User: The target is a GNAT-family N-acetylglutamate synthase from Thermoactinomycetaceae: MFTVRRAIPEDREAILQLLQQAGVSEKGVDRHLGNFLLVEEPLEGRKVGTAGLEIHGDRGLLRSFIMERNAWNAKTGMELIAVVLSFVQRLELKEIYLLTGVSPKIFECFGFQPVKWEELPGEIRDSVDDRVKESAAVPMVYRRIGREIT

The starting design is an 80-residue minibinder: MSEEEMARRHPGFREELRRDFGYRGPGDESDVRVELLNEDRRSIVRQAKELIMRFVEAGGSVKELARILEEAREKNELIQ

Computed backbone of the complex, before any changes:
């Protein structure tokens, strides 16, 4: 059974190592470390995944959802997505942004809408690494009406 | 839509859940525990199944969703 918990300062190196091994941007990790989540495997508590949230006022950027290839399957992957979405939606942010490289339809089903890069708030757009801006990633937003989760 | 109603409308839905996500039935428990929330493992499964059912209601398939998750994980493309 995997455990999801909030990152603490001692987790910094493990998070950076996971991102580096996945080839994912490390931009902004130190500034937002306390809003990263860690996924620990059951036997030795080894850190096998992470997901990050950047808080920019009343807006959030969900980022860097990473799991080691041999650590999960479709079941745990889907359950981790449900956990991460529940976590961010409970924070009562007005808007939650993410960048996805998969079909936007998946996140549309989860309550997100695609938006254009020029429509991103400046704080959110400026925090995104140029590598992601140059990719085929699609920006998406969840706009809180405040009562979707029970 | 409940899991029961989805199964009635889409014959084979429960078999697809078993095949592609390993869900066996109402007693399913998550393989994930959350320390930061007071949330039980059955609630996590219900939330996961709800997301799957939303995808199916929108015209997707259980197999397609499982494939997207696997490909996205291998390439770190789900949420960048």
């Amino acid at each position: 059974m995997f455990t999801v918990r909030r990152a603490i300062p001692e987790d910094r190196e493990a998070i950076l190592q996971l991102l580096q091994q996945a080839g994912v941007s490390e931009k902004g990790v130190d500034r937002h470390l306390g809003n990263f989540l860690l996924v620990e495997e059951p036997l030795e508590g080894r850190k096998v995944g992470t997901a990050g949230l950047e808080i920019h006022g009343d807006r959030g950027l969900l980022r860097s959802f990473i799991m080691e290839r041999n650590a999960w399957n479709a079941k745990t992957g889907m359950e981790l997505i449900a956990v991460v979405l529940s976590f961010v939606q409970r924070l009562e942010l007005k808007e939650i942004y993410l960048l996805t490289g998969v079909s936007p339809k998946i996140f549309e089903c989860f309550g997100f809408q695609p938006v254009k890069w020029e429509e991103l708030p400046g704080e959110i757009r400026d925090s995104v690494d140029d590598r992601v801006k140059e990719s085929a990633a699609v920006p998406m937003v969840y706009r809180r009406i405040g009562r979707e989760i029970t | 839509m409940s899991e029961e109603e989805m199964a009635r409308r889409h014959p084979g839905f429960r078999e697809e859940l078993r095949r592609d996500f390993g869900y066996r039935g109402p007693g399913d428990e998550s393989d994930v525990r959350v320390e930061l929330l007071n949330e039980d493992r059955r609630s996590i499964v219900r939330q996961a199944k709800e997301l799957i059912m939303r995808f199916v209601e929108a015209g997707g398939s259980v197999k397609e969703l499982a494939r997207i998750l696997e490909e996205a994980r291998e390439k770190n493309e789900l949420i960048q």

Where does it sit?

Model: Its strand pairs with target F2 and V4, its helices cover the target helix bearing M78 and E79, and its tail runs beside target F65 and L99. All structures and binding effects here, however plausible, are computed rather than measured.

User: The first round is A48R+R73Y. Binder A48 touches target M78 and E79, while R73 meets target R69 and W72. How would you characterise the effect?

Model: Unfavourable: predicted binding suffers, so the starting design remains the current lead. Y73 keeps its partners and adds target E68. R48 forms a salt bridge with target E79 but approaches the positive K75, and binder Y23 loses contacts with both, which may explain the cost.

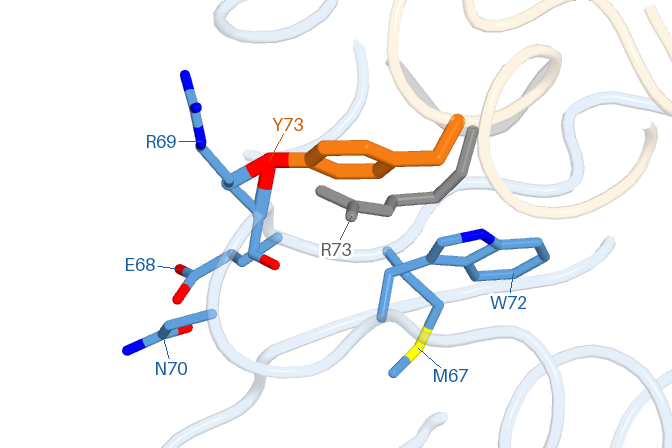
R73Y near target R69 and W72, with the old side chain gray, the new orange and target residues blue. Dashes in these pictures mark polar contacts in a single prediction; the text counts only contacts that most of the models share.

User: How would E29F+L78F change the interaction? Binder E29's backbone bonds to target K75, and L78, in the tail, rests against target F65, I81 and F107.

Model: It would weaken it, by prediction. F29 keeps the backbone bond, while F78 trades target F107 for W72. The ring may fit less well than leucine, though neither substitution is isolated.

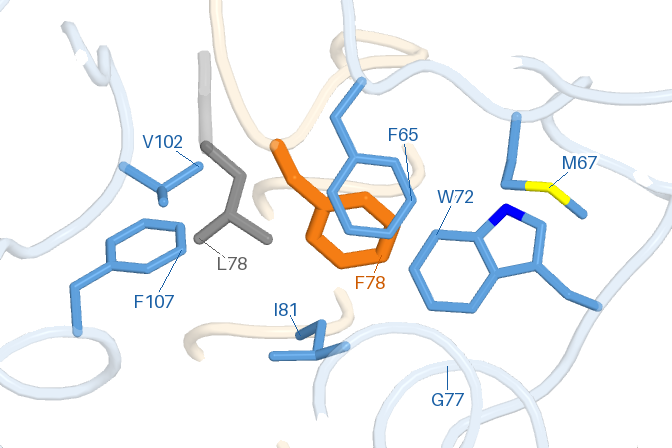
L78F among target F65, W72, I81 and F107.

User: What is the expected effect of R33M+Q47R? Binder R33 pairs with the target strand and touches its M1; Q47, in helix 3, grazes target A82 and S86.

Model: It is expected to enhance binding, and this becomes the current lead. M33 preserves the strand contacts, and R47 hydrogen-bonds to target S86. Arginine's reach may help, but either substitution could be responsible.

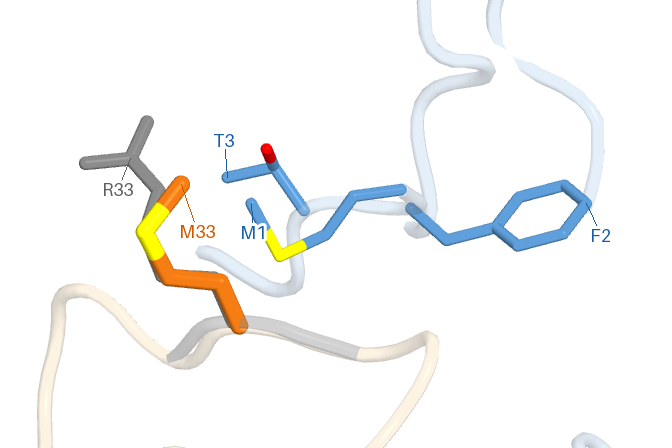
R33M beside target M1, F2 and T3.

User: Would L36F+I79Q destabilise the complex? Binder L36 touches target V4, R5, L37 and F87; I79 nestles among target L62, R63, F65, L98 and F107.

Model: Yes, the prediction is severe destabilisation. The binder cannot be placed reliably, so its new contacts are unknown. Putting a polar amide into isoleucine's largely hydrophobic pocket is a plausible cause.

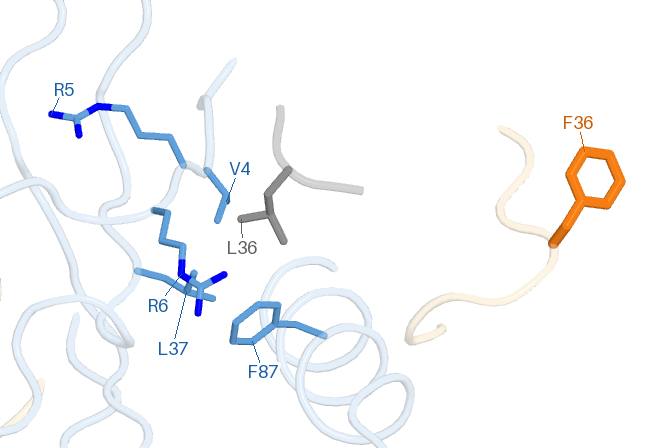
L36F laid onto the earlier design's pose, near target V4, R5 and F87.

User: Does E74R+Q80L hold the target more firmly? Binder E74 only brushes target R69, and Q80 makes backbone bonds with target S64 and L99.

Model: No, about as firmly in the model, so the current lead stays. R74 remains peripheral, and L80 adds target V132 while keeping the backbone bonds, which probably depend little on the side chain.

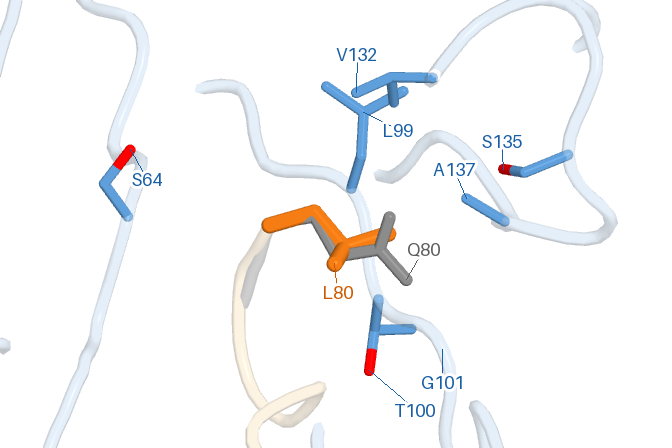
Q80L near target S64, L99 and V132.

User: Does L36I+I52Q sacrifice strength? Binder L36 sits in a loop against target V4, R5, L37 and F87, and I52 leans on target M78.

Model: Yes, predicted strength falls. I36 exchanges target V4 for R6. Q52 still meets target M78, but an amide is probably a poorer partner for methionine.

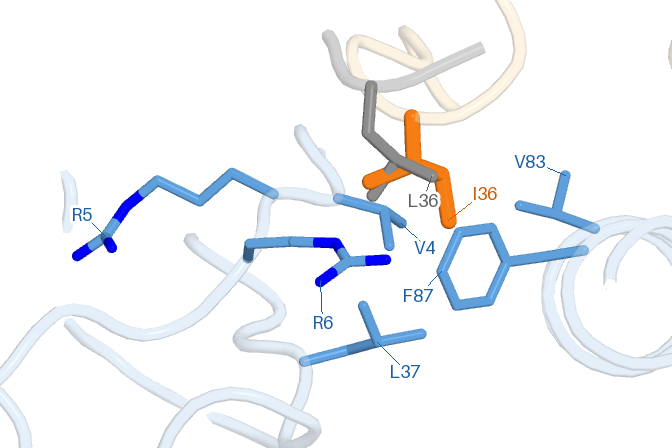
L36I near target V4, R6 and F87.

User: Characterise S30E+L69G. Binder S30 lies against target E79, and L69, in helix 4, against target M78.

Model: Strongly unfavourable: computed binding suffers greatly. Neither new residue holds a lasting contact, and binder D31 loses its pairing with target F2. Glutamate may be repelled by target E79, while glycine removes packing and may loosen the helix.

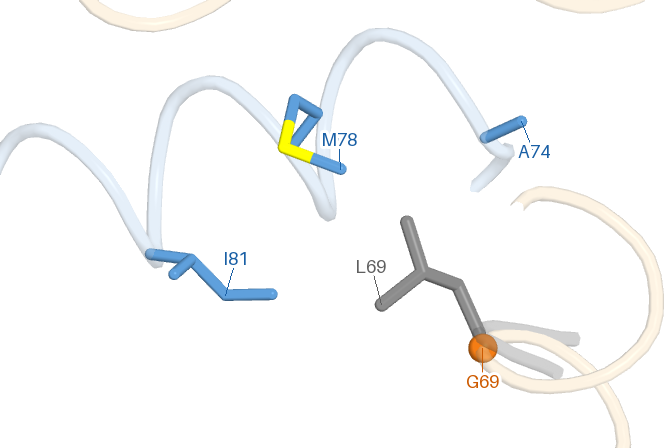
L69G near target A74, M78 and I81.

User: How would L69M+E70N change things? Binder L69 touches target M78; E70 touches target N73 and A74, bonding to the latter's backbone.

Model: The modelled interaction would hardly change. M69 spreads across target W72, A74, G77, M78 and I81, while N70 disengages. Gain and loss may cancel, and neither substitution is kept.

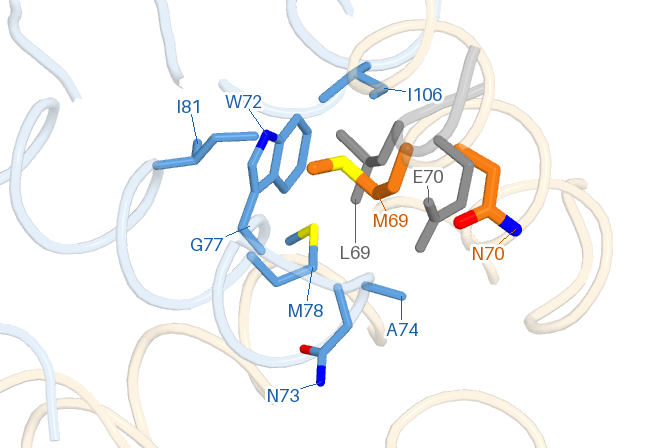
L69M+E70N near target W72, N73, A74 and M78.

User: What should I expect from L65M+L69V? In helix 4, binder L65 contacts target I106, and L69 contacts target M78.

Model: Essentially no effect is expected. M65 reaches target M78, I106 and F110, and V69 meets target A74, G77 and M78. This patch seems to accept several hydrophobic shapes.

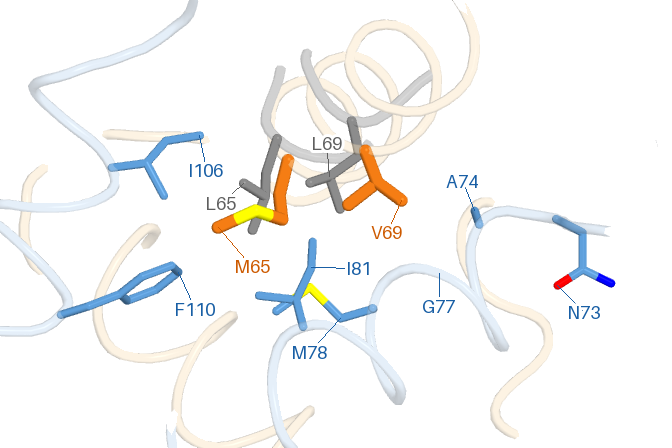
L65M+L69V near target A74, M78, I106 and F110.

User: Would M33L+E50R destabilise the complex? Binder M33 touches target M1 while pairing with the strand, and E50 has no consistent partner.

Model: No, it is predicted to be stabilised, making this the current lead. L33 adds target T3, and binder R50 and R47 both hydrogen-bond to target T150. Positive charge may suit that end of the target chain, though the strand packing could also contribute.

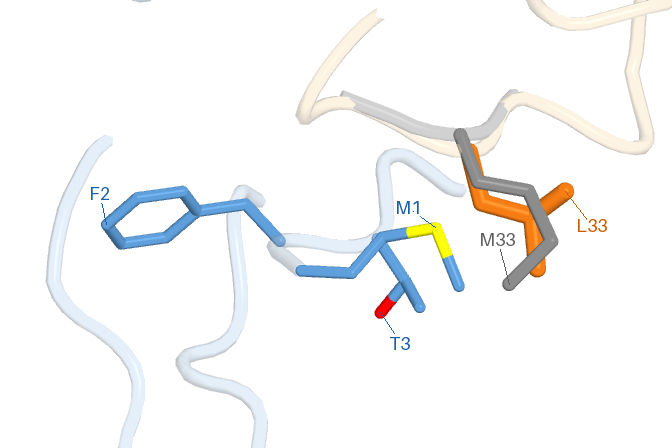
M33L beside target M1, F2 and T3.

User: Is the target held more firmly with A48G+L51R? Binder A48 touches target M78 and E79, and L51 touches target M78, A82, F110 and T150.

Model: No, far less firmly, according to the prediction. G48 scarcely reaches the target. R51 bonds to the backbone of target C109 but brings charge against M78 and F110. Burying that charge and weakening helix 3 with glycine could both hurt.

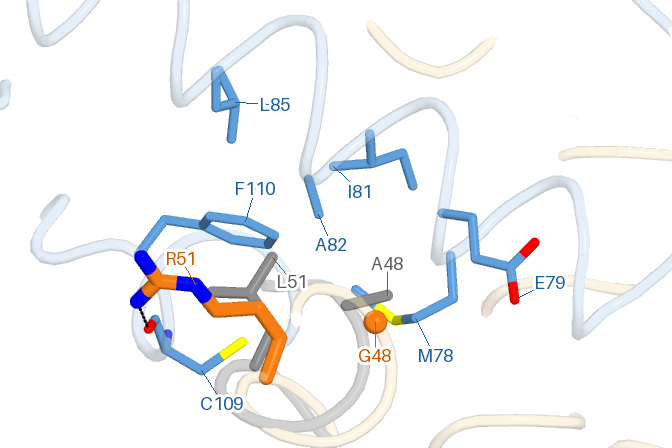
A48G+L51R near target M78, A82, C109 and F110.

User: Does V32F+E77F sacrifice strength? Binder V32, on the strand, touches target L80, and E77 contacts target G101, including a backbone bond.

Model: No, predicted strength improves, and this becomes the current lead. F32 reaches target F2, V4, V39, M67, T76, E79 and L80, apparently filling a mostly hydrophobic pocket between strand and helix. F77 loses the backbone bond but adds target V24, so the credit may be shared.

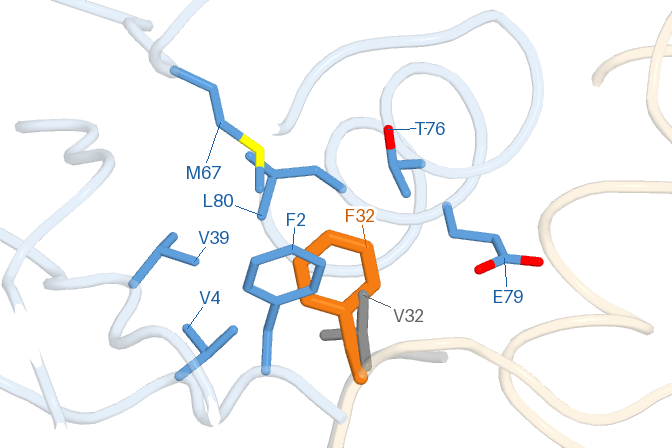
V32F among target F2, V4, V39, M67 and L80.

User: How would you characterise D31E+L36F? Binder D31 pairs with target F2 and forms a salt bridge with target K75; L36 touches target V4, R5 and F87.

Model: Neutral: predicted binding is about unaltered. E31 keeps both interactions, and F36 adds target R6 and L37. Tolerance of the ring here suggests that I79Q drove the earlier large loss.

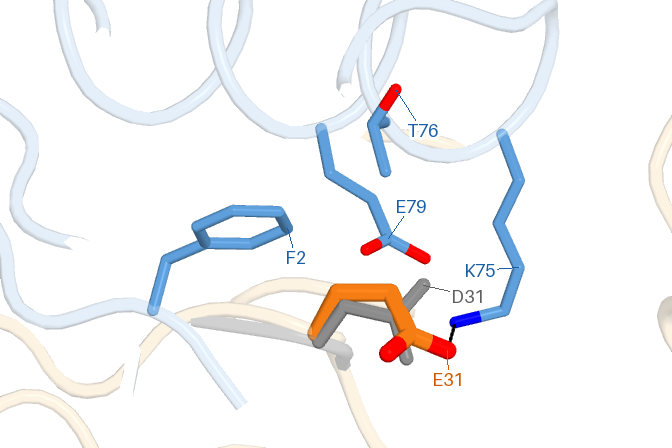
D31E near target F2, K75, T76 and E79.

User: How would L36I+E39Y alter the interaction? Binder L36 again starts against target V4, R5 and F87, and E39 forms a salt bridge with target R90.

Model: It likely wouldn't, in the model. I36 shifts from target V4 towards R6 and L37, while Y39 lies against target S86 and R90, perhaps offsetting the lost bridge. I52Q now looks the likelier cause of the L36I+I52Q decline.

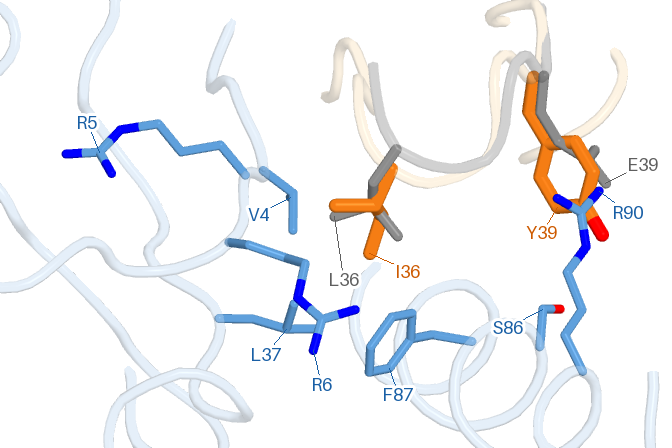
L36I+E39Y near target R5, S86, F87 and R90.

User: What is expected of Y23H+R41E? Binder Y23 rests on target K75 and hydrogen-bonds to target E79, while R41 touches target M1.

Model: It is expected to diminish binding sharply. E41 still touches target M1, but H23 loses its hold. Histidine may be too short to replace tyrosine, although the charge reversal could matter too.

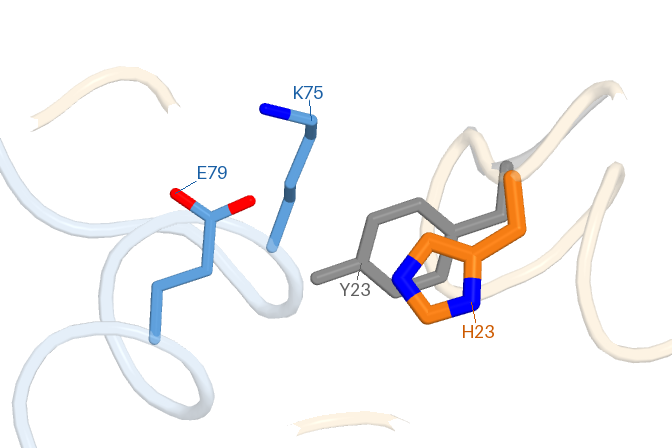
Y23H near target K75 and E79.

User: Would D20W+Q80L destabilise the complex? Binder D20 skims target A74; Q80 pairs with target S64 and L99 and touches V132.

Model: No, computed stability stays about the same. W20 remains at the margin, and L80 adds packing with target L99 and A137. Again, the backbone seems to matter most at the binder's tip.

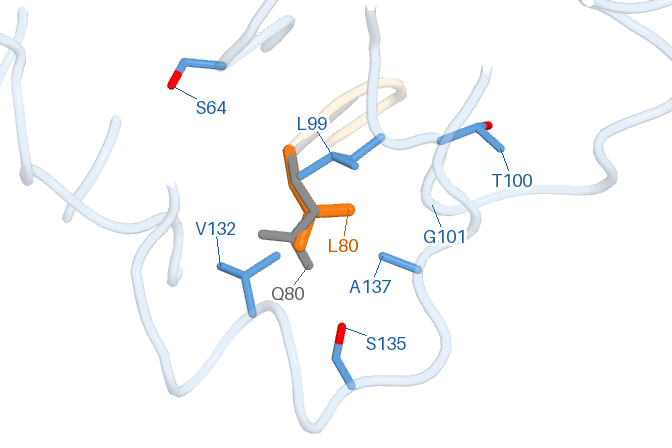
Q80L near target L99, V132 and A137.

User: Does S30Y+L78F give a firmer hold? Binder S30 hydrogen-bonds to target E79, and L78 sits against target F65, I81 and F107.

Model: No, the predicted hold is much weaker. Y30 leaves target E79 for M1, F78 again swaps target F107 for W72, and binder F32 loses target V39 and M67. Extra bulk at either position may unseat the binder.

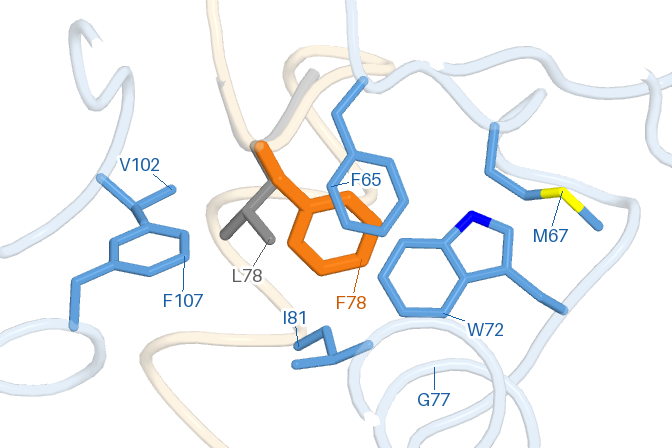
L78F among target F65, M67, W72 and F107.

User: Does D31Y+I44L cost strength? Binder D31 pairs with target F2 and bridges to target K75, close to the like-charged E79; I44 touches target E79 and V83.

Model: No, modelled strength is roughly preserved, and the current lead stays. Y31 keeps the pairing and lies against target K75, while L44 retains only target V83. Packing and reduced repulsion may compensate for the lost salt bridge.

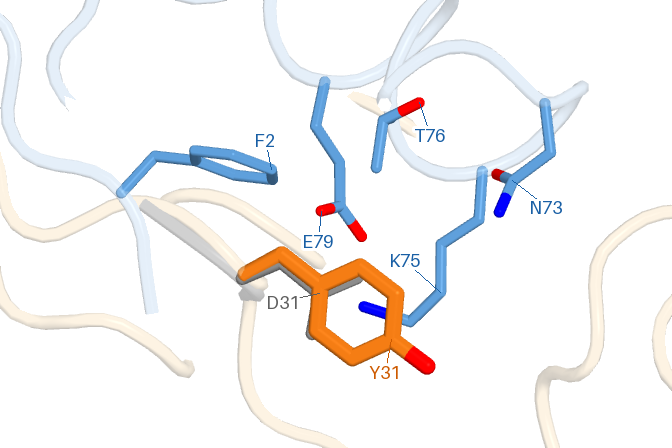
D31Y near target F2, K75, T76 and E79.

User: Which design is best overall?

Model: The one carrying V32F+R33L+Q47R+E50R+E77F, predicted to bind far better than the start, with a confidently modelled interface: MSEEEMARRHPGFREELRRDFGYRGPGDESDFLVELLNEDRRSIVRRAKRLIMRFVEAGGSVKELARILEEAREKNFLIQ

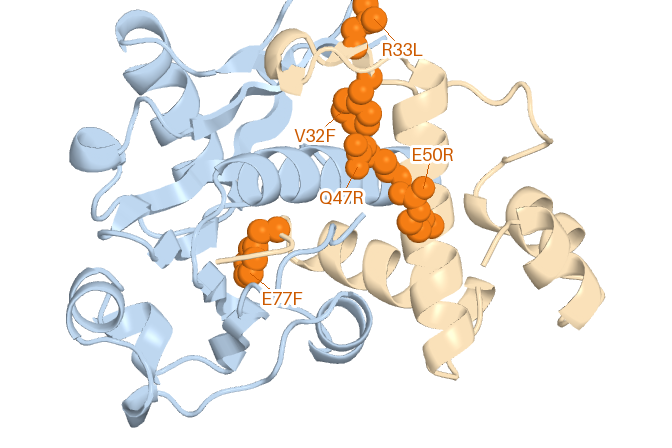
The whole final complex, with the target pale blue, the binder pale orange and side chains that differ from the start as orange spheres.

User: What does this target want from a binder?

Model: The predictions favour backbone pairing along the binder's strand and tail, supported by hydrophobic packing. On the binder, that means phenylalanine at 32 and 77, leucine at 33 and 78, and isoleucine at 79, with alanine at 48 and nonpolar residues at 51, 52, 65 and 69 around target M78. They also favour arginines at 47 and 50 near target T150, and binder Y23 and S30 as hydrogen-bond partners for target E79.

Binder positions 31, 36 and 80 tolerate variety, and added contacts there bring no evident predicted gain. The predictions disfavour glycine in the contacting helices, polar or charged residues at 48, 51, 52 and 79, acid or bulk at 30, and phenylalanine at 78. Because the substitutions come in pairs, each single-position preference remains an inference.